# Side-chain replacements in a minibinder against a bacterial diguanylate cyclase

Target, a bacterial diguanylate cyclase: MSWVDQYRALARYNLWMNDKLYALVGKLDDAERKRDRGAFFRSIHGTLNHLLLADRRWMGRFTGDEERFTSRDASGKAIEFTALSQELYADFDDLSRERARTDADIVAWVHQIDEQALSGDLTFALRGTVLTKPLWWAVGHCFNHQTHHRGQVTTLLTQMGIDPGVTDLFAMLVEEKPAP

Starting minibinder, 90 residues: GFSDEEAEEAHNELYDVYAADPSPASAEQVKEMLKGLSVEELKDLAFWIAQNQLDPHSNDLLDIILDFMEENGDEHPEYLAILAIVFIMV

Folding the sequences together gives this model.
């Protein structure tokens, strides 16, 4: 078992959870997705937008290809980063499409890296500050951050009487590995 | 800086000011109150809010604090490093 094997499993988990969560959330009316329910990012829609924003910014840093991971509006114009709580996509179909593309890109990226890359450093700029941290810190944080905010969404769904289904990473891993 | 209890008390005090009338005017009042805090106290306050993630007014308050730090970054360069860490945390 290697570090890349663990992060590849977390990328599959991320995709698996987002597919299920977006399908479930997609059954809600747009007004219900956007309703302020008192969460830190207010609504299901706000929380999902925050996750997408964070993930695309991380992918730009991980790949060194900020242009590729710049979020764009319907006209193809770059959406400027303005706030942590900013709404990247008001339209749920747009948000869903970009989530799915981003998850596919994350899966592809974790299959391109090796143990030597993970043991190295990531250097990136943030608000004019240059940071250098171990890459495995940032990758681990990215997946942990996704799970944290998805937990906020599943809590909101449960409070609405909607069962979010199976969310356990362990359950996914057991299902992937056949019983003896 | 602030203990967890002191950070919570500071948050609640600013929260009461902002949440009573969420507006540009109350946001400016919060920024005026932030001038009384040290760099380390502001860091501990911002970290406490980012870690606790209570509600939308607490989120708005964090944005106000980060705006204050950015606006004063020329005079206090250490604010920019704090900003960077908070943006990662949330």
């Amino acid at each position: 078992m290697s570090w890349v094997d663990q992060y590849r499993a977390l990328a599959r988990y991320n995709l698996w959870m987002n597919d299920k969560l977006y399908a479930l959330v997609g059954k809600l009316d747009d007004a219900e997705r956007k309703r302020d329910r008192g969460a830190f990012f207010r609504s299901i829609h706000g929380t999902l937008n925050h996750l997408l924003l964070a993930d695309r910014r991380w992918m730009g840093r991980f790949t060194g290809d900020e242009e590729r991971f710049t979020s764009r509006d319907a006209s193809g114009k770059a959406i400027e980063f303005t706030a942590l709580s900013q709404e990247l996509y008001a339209d749920f179909d747009d948000l869903s499409r970009e989530r799915a593309r981003t998850d596919a890109d994350i899966v592809a990226w974790v299959h391109q890296i090796d143990e030597q890359a993970l043991s190295g450093d990531l250097t990136f700029a943030l608000r004019g500050t240059v940071l250098t941290k171990p890459l495995w810190w940032a990758v681990g944080h990215c997946f942990n951050h996704q799970t944290h905010h998805r937990g906020q969404v599943t809590t909101l769904l449960t409070q609405m009487g909607i069962d979010p289904g199976v969310t356990d990473l362990f359950a996914m891993l057991v299902e992937e590995k056949p019983a003896p | 800086g602030f203990s967890d209890e002191e950070a919570e008390e500071a948050h609640n005090e600013l929260y009461d000011v902002y949440a009573a009338d969420p507006s540009p005017a109350s946001a400016e009042q919060v920024k005026e109150m932030l001038k009384g805090l040290s760099v380390e106290e502001l860091k501990d306050l911002a970290f406490w809010i980012a870690q606790n993630q209570l509600d939308p007014h607490s989120n708005d308050l964090l944005d106000i604090i980060l705006d204050f730090m950015e606006e004063n970054g020329d005079e206090h360069p250490e604010y920019l490093a704090i900003l960077a860490i908070v943006f990662i945390m949330v």

The target site includes a loop running from Gly38 to Arg42, a polar cluster of His50, His145, His148, His149 and Gln152, and a largely hydrophobic patch formed by Trp58, Phe124, Leu126 and His141. Target Arg57 and Arg127 add positive charge. The binder meets these surfaces mainly through helices 4 and 5, the loop before helix 4, and its C-terminus.

All structures and binding effects described here are computed, and none has been measured. Each design is compared with the template, the best design up to that point, which is initially the starting sequence.

## 1. Asn59Met

Binder Asn59, in helix 4, rests against target Phe40 and hydrogen-bonds to its backbone. In the Asn59Met design, predicted recognition of the target is poorer. No reliable pose emerges, so the methionine's contacts are unknown. Its longer side chain may be hard to accommodate beside the target loop.

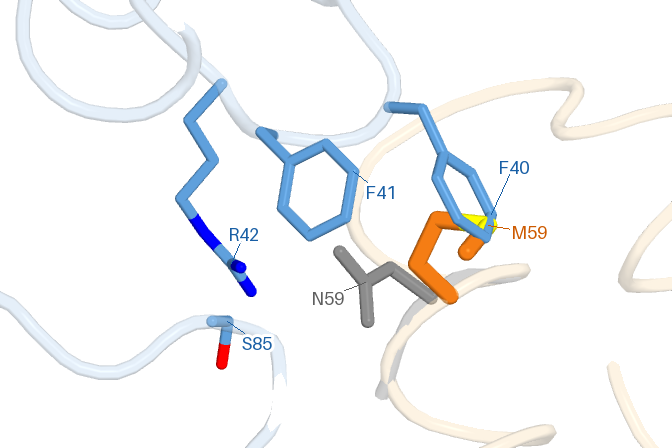
Asn59Met overlaid on the template pose near target Phe40, Phe41, Arg42 and Ser85, with the old side chain gray, the new one orange and target residues blue. Throughout, dashed lines are the polar contacts of just the one model drawn; some don't hold up in repeat predictions, and the text doesn't count them.

## 2. Glu70Trp

Binder Glu70, in helix 4, lies against target Arg127 and forms a salt bridge with it. With Glu70Trp, predicted binding goes down. The complex cannot be modelled with confidence, but tryptophan carries no charge, and loss of the salt bridge is a plausible cause.

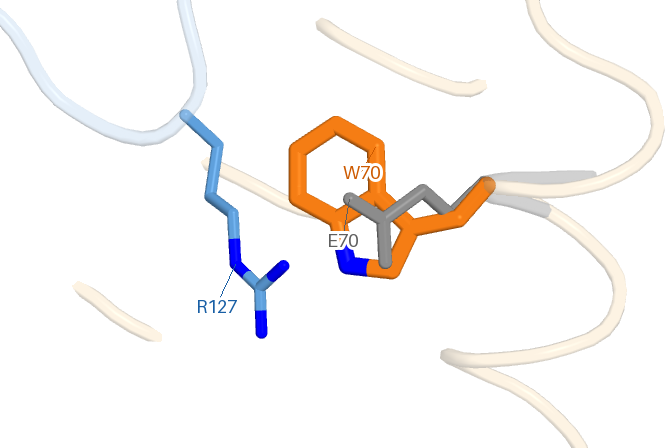
Glu70Trp overlaid on the template pose beside target Arg127.

## 3. Asp63Pro

Binder Asp63, in helix 4, only grazes target Ser85. The computed verdict on Asp63Pro is detrimental, and the binder's placement becomes uncertain. Proline lacks the amide hydrogen needed within a helix, so distortion of helix 4 is a likelier explanation than the loss of so marginal a contact.

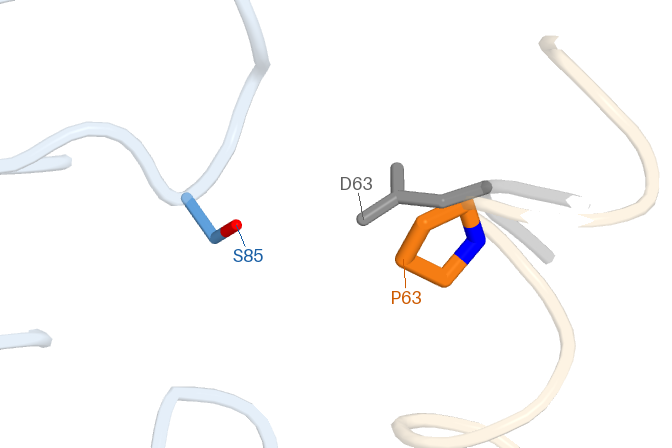
Asp63Pro overlaid on the template pose beside target Ser85.

## 4. Asn59Val and Phe87Asp

Binder Asn59 hydrogen-bonds to the backbone of target Phe40, while binder Phe87, in helix 5, sits among target Phe81, Leu84, Leu126 and Arg127. Against the template, this pair likely ties on predicted binding, and it is not retained.

Val59 contacts target Phe40 and Phe41 without the hydrogen bond. Asp87 exchanges the ring's packing for a salt bridge to target Arg57, and binder Ile88 loses its packing against target His141. Gains and losses may cancel, although the two replacements cannot be judged separately.

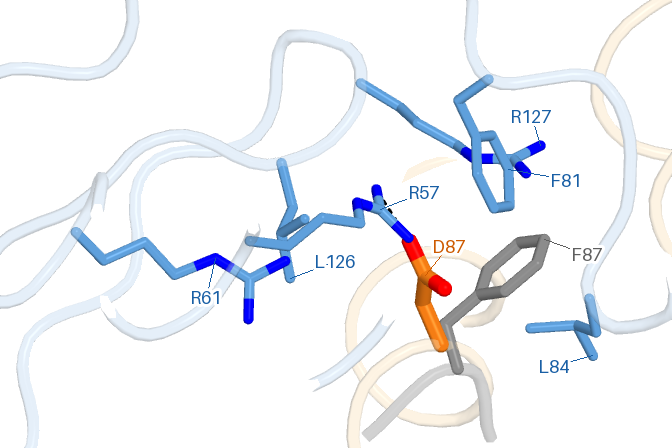
Phe87Asp with target Arg57, Arg61, Phe81, Leu84, Leu126 and Arg127.

## 5. Pro56Gly

Binder Pro56, early in helix 4, leans on target Gly38, Ala39 and Arg42. In the Pro56Gly design, predicted recognition is better, and this becomes the template. Gly56 forms backbone-to-backbone hydrogen bonds with target Gly38 and Ala39. Removing the proline ring frees an amide hydrogen and probably lets the two main chains approach more closely.

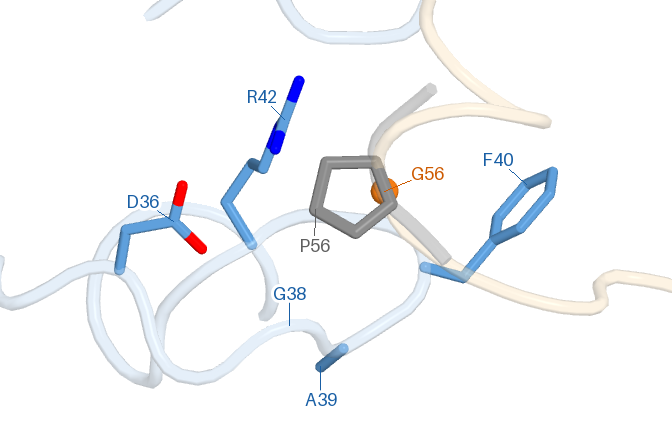
Pro56Gly with target Asp36, Gly38, Ala39, Phe40 and Arg42.

## 6. Phe87Glu

In the new template, binder Phe87 touches target Phe81, Leu84 and Leu126. With Phe87Glu, predicted binding goes up sharply, and the replacement is carried forward.

Glu87 forms salt bridges with target Arg57 and Arg127 while lying against Leu84, Leu126 and Arg127. Elsewhere, binder Ile49, Gly56 and Val90 gain contacts with target Phe40, Arg42 and Phe41, respectively, and binder Leu66 and Glu70 lose some packing. Glutamate appears long enough to reach both arginines and still cover the leucines, whereas the shorter aspartate of design 4 engages only target Arg57.

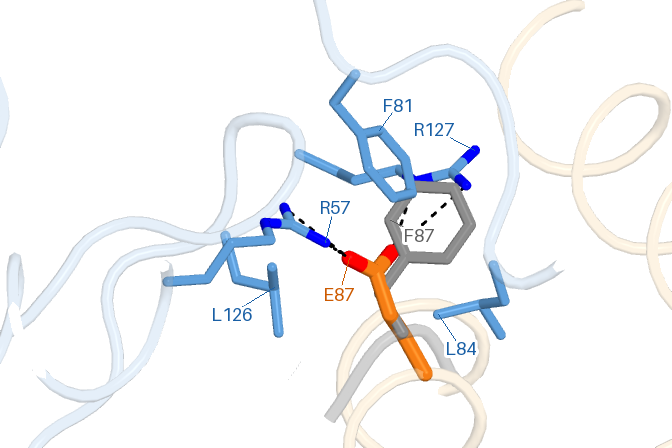
Phe87Glu with target Arg57, Phe81, Leu84, Leu126 and Arg127.

## 7. Asp63His and Leu83Lys

Binder Asp63 now hydrogen-bonds to target Ser85, and binder Leu83, in helix 5, rests on target Arg127. The computed verdict on this pair is strongly detrimental, with no trustworthy pose. Lysine may repel the arginine and histidine may disrupt the bond to the serine, but neither effect is isolated.

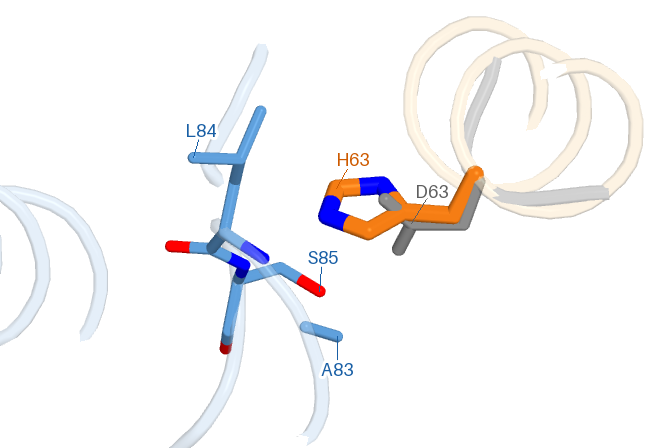
Asp63His overlaid on the template pose near target Ala83, Leu84 and Ser85.

## 8. Gly56Asp

Binder Gly56 hydrogen-bonds through its backbone to target Ala39 and Arg42. Against the template, Gly56Asp is predicted to lose heavily on binding.

Asp56 bonds to the backbone of target Gly38 and Ala39 and forms a salt bridge with Arg42, while binder Glu87 gains one with target Arg61. However, the new carboxylate also lies close to target Asp36. Charge repulsion, perhaps with the cost of shedding water in a tight space, seems to outweigh the added contacts.

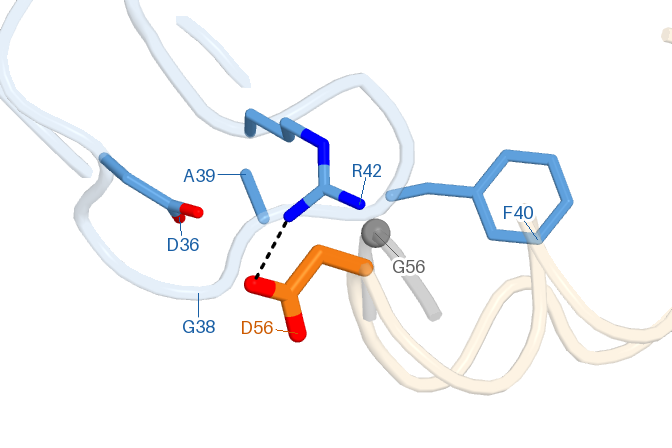
Gly56Asp with target Asp36, Gly38, Ala39, Phe40 and Arg42.

## 9. Ile88Asn

Binder Ile88, in helix 5, nestles among target Trp58, Phe124, Leu126 and His141, and its backbone hydrogen-bonds to the histidine. In the Ile88Asn design, predicted recognition is poorer. Asn88 keeps the backbone bond and adds a hydrogen bond to target Arg61, but packs against Trp58 alone. A small polar side chain probably leaves this hydrophobic patch poorly covered.

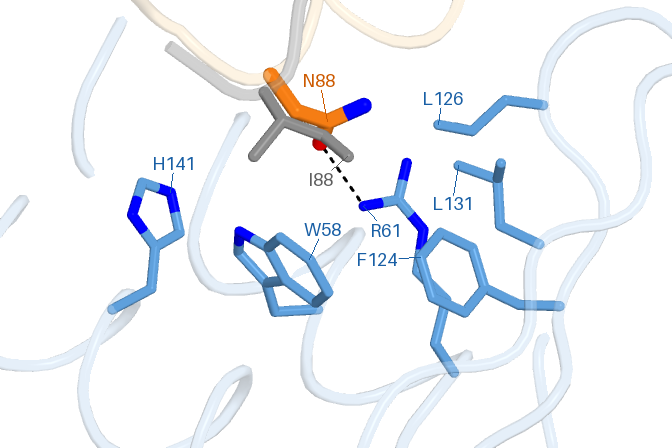
Ile88Asn with target Trp58, Arg61, Phe124, Leu126, Leu131 and His141.

## 10. Gln53Trp and Leu80Gln

Binder Gln53, in the loop before helix 4, touches target Phe40 and hydrogen-bonds to His148 and Gln152. Binder Leu80, in helix 5, makes a backbone hydrogen bond to target Thr129. With both replaced, predicted binding goes down sharply.

Trp53 lies against target Phe40, His148 and His149 without hydrogen bonding. Binder Gln80 merely brushes target Arg127 and Thr129, and binder Glu87 loses its packing against target Leu126. The missing hydrogen bonds may explain the drop, but either replacement could contribute.

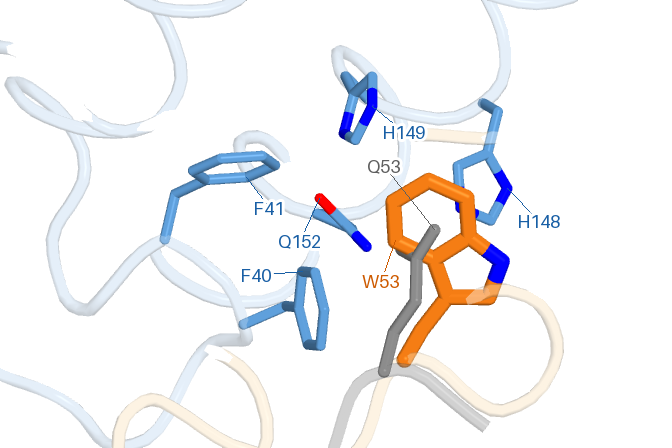
Gln53Trp with target Phe40, Phe41, His148, His149 and Gln152.

## 11. Leu54Val

Binder Leu54, a loop residue, makes only glancing contact with target Gly38, Ala39 and Phe40. The computed effect of Leu54Val is inconsequential, and the template keeps leucine. Val54 likewise just skims target Gly38 and Phe40, which suggests that neither side chain contributes much to the interface.

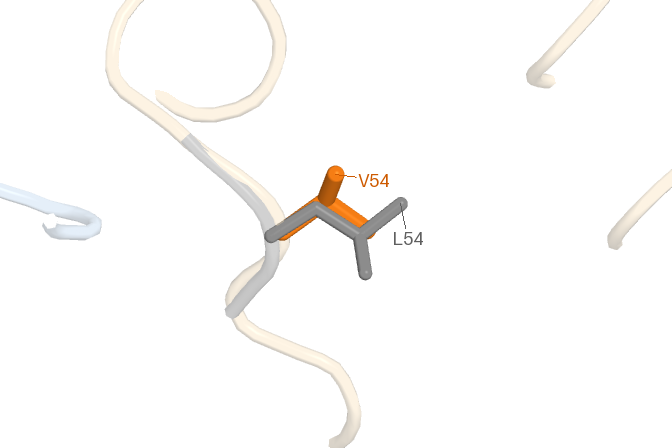
Leu54Val, with no target residue near enough to be drawn.

## 12. Gln53Tyr

Binder Gln53, which contacts target Phe40 and hydrogen-bonds to His148 and Gln152, is here replaced alone. Against the template, Gln53Tyr is expected to lose on binding by a wide margin. Like tryptophan in design 10, tyrosine meets target Phe40, His148 and His149 but forms neither hydrogen bond. Aromatic packing apparently cannot substitute for the glutamine amide at this polar cluster.

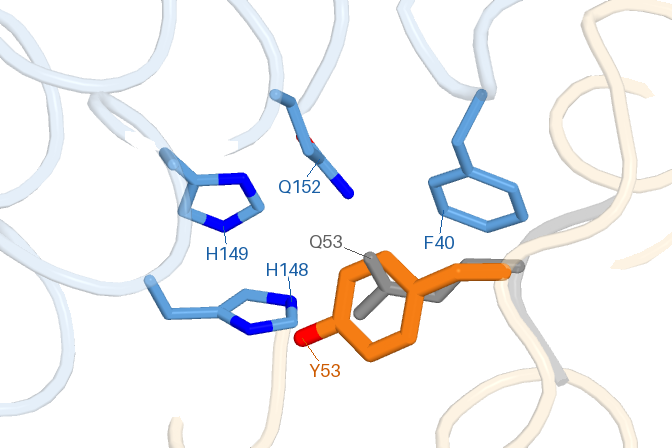
Gln53Tyr with target Phe40, His148, His149 and Gln152.

## 13. Ala81Glu and Leu83Ala

In binder helix 5, Ala81 scarcely reaches target Thr129, and Leu83 rests on target Arg127. In the design with both replacements, predicted recognition is better, and both enter the template.

Binder Glu81 lies against target Leu131, and binder Ala83 still touches target Arg127, as Glu70 and Ala84 of the binder now also do. Binder Leu80 trades its hydrogen bond to target Thr129 for packing, and binder Val90 loses target Phe41. The smaller residue at position 83 may let the arginine settle against the binder, but the benefit cannot be assigned to either replacement alone.

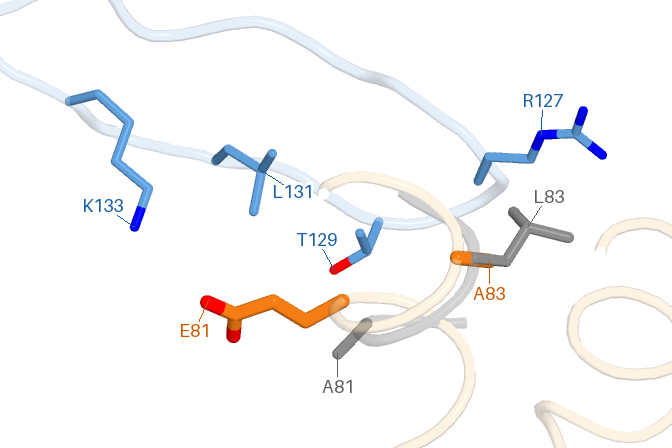
Ala81Glu and Leu83Ala with target Arg127, Thr129, Leu131 and Lys133.

## 14. Ala83Tyr

Binder Ala83 presents its methyl group to target Arg127. With Ala83Tyr, predicted binding goes down. Tyr83 both contacts and hydrogen-bonds to the arginine, but binder Leu66 and Glu70 lose their packing against it, and binder Asp67 loses its salt bridge to it. The large ring probably draws or pushes the arginine away from helix 4, a cost that new packing by binder Glu87 and Val90 does not seem to repay.

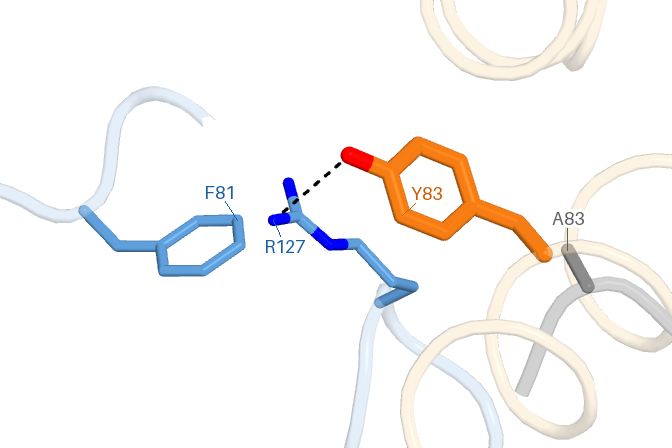
Ala83Tyr with target Phe81 and Arg127.

## 15. Ile88Tyr

Binder Ile88 occupies the patch formed by target Trp58, Phe124, Leu126 and His141. The computed verdict on Ile88Tyr is strongly detrimental.

Tyr88 keeps the hydrophobic partners and reaches target Leu131, but loses both the packing and the backbone bond with His141. Binder Asp67, Leu80 and Glu81 also lose contacts with target Arg127, Thr129 and Leu131, respectively. The ring may be too large for the space and shift helix 5. Together with design 9, this suggests that both size and hydrophobicity matter here.

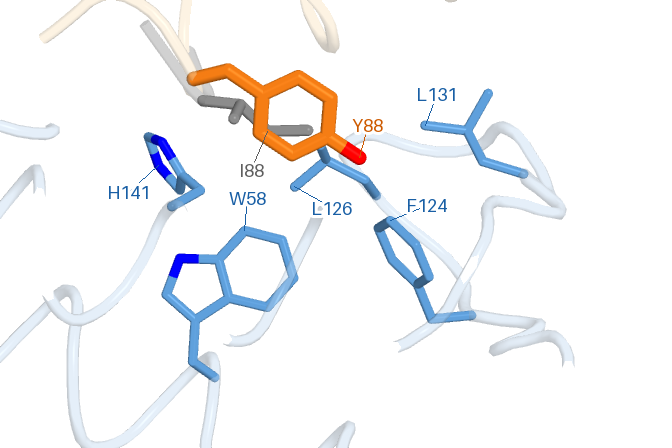
Ile88Tyr with target Trp58, Phe124, Leu126, Leu131 and His141.

## 16. Ile49Trp

Binder Ile49, in helix 3, sits against target Phe40. Compared with the template, Ile49Trp likely loses on predicted binding. Trp49 makes no consistent contact with the target, perhaps because the indole cannot fit where isoleucine does and turns away.

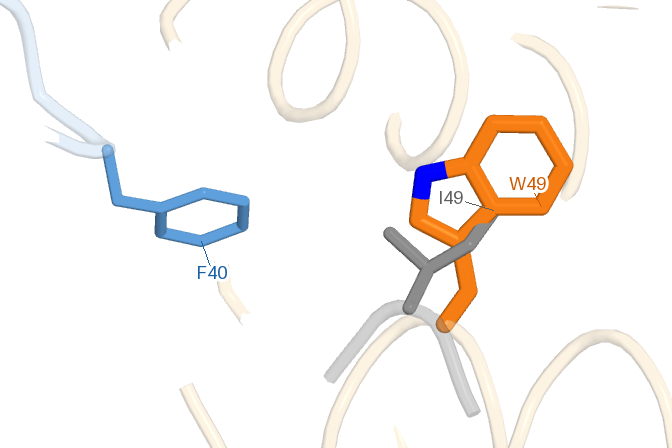
Ile49Trp with target Phe40.

## The final design and what the target favors

Design 13 is the best overall. It carries Pro56Gly, Ala81Glu, Leu83Ala and Phe87Glu, its interface is modelled with confidence, and its predicted binding is far better than that of the starting sequence.

Final sequence: GFSDEEAEEAHNELYDVYAADPSPASAEQVKEMLKGLSVEELKDLAFWIAQNQLDGHSNDLLDIILDFMEENGDEHPEYLEIAAIVEIMV

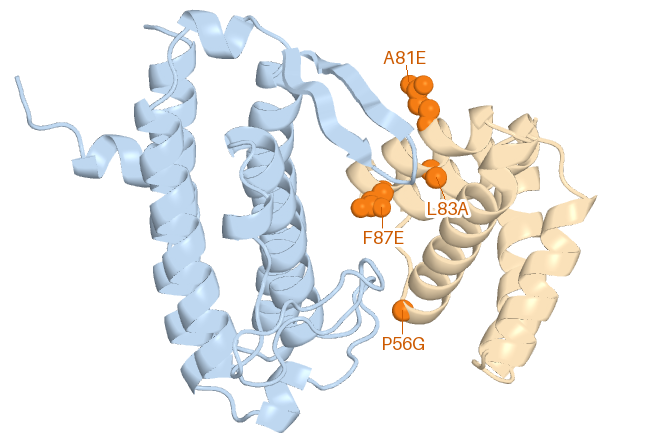
The final complex, with the target pale blue, the binder pale orange and side chains that differ from the start as orange spheres.

Along binder helix 5, the predictions favor glutamate at position 87, bridging target Arg57 and Arg127, and a medium-sized aliphatic residue such as isoleucine at 88 for the hydrophobic patch. Alanine at 83 is favored in combination with glutamate at 81, an arrangement in which binder Leu66, Asp67 and Glu70 all engage target Arg127. The backbone of binder Val90 hydrogen-bonds to target His50, His145 and His149, although no replacement tests this position.

At the target loop and polar cluster, the predictions favor binder glycine at 56 for close backbone pairing and glutamine at 53 for hydrogen bonds to target His148 and Gln152. Binder Ile49 and Asn59 hold target Phe40, and binder Asp60, also untested, pairs with target Arg42.

The predictions disfavor large aromatic residues at binder positions 49, 53, 70, 83 and 88, as well as methionine at 59, proline at 63, asparagine at 88 and an acidic side chain at 56, near target Asp36. Added contacts appear to help only when the new side chain also suits the local space and charge.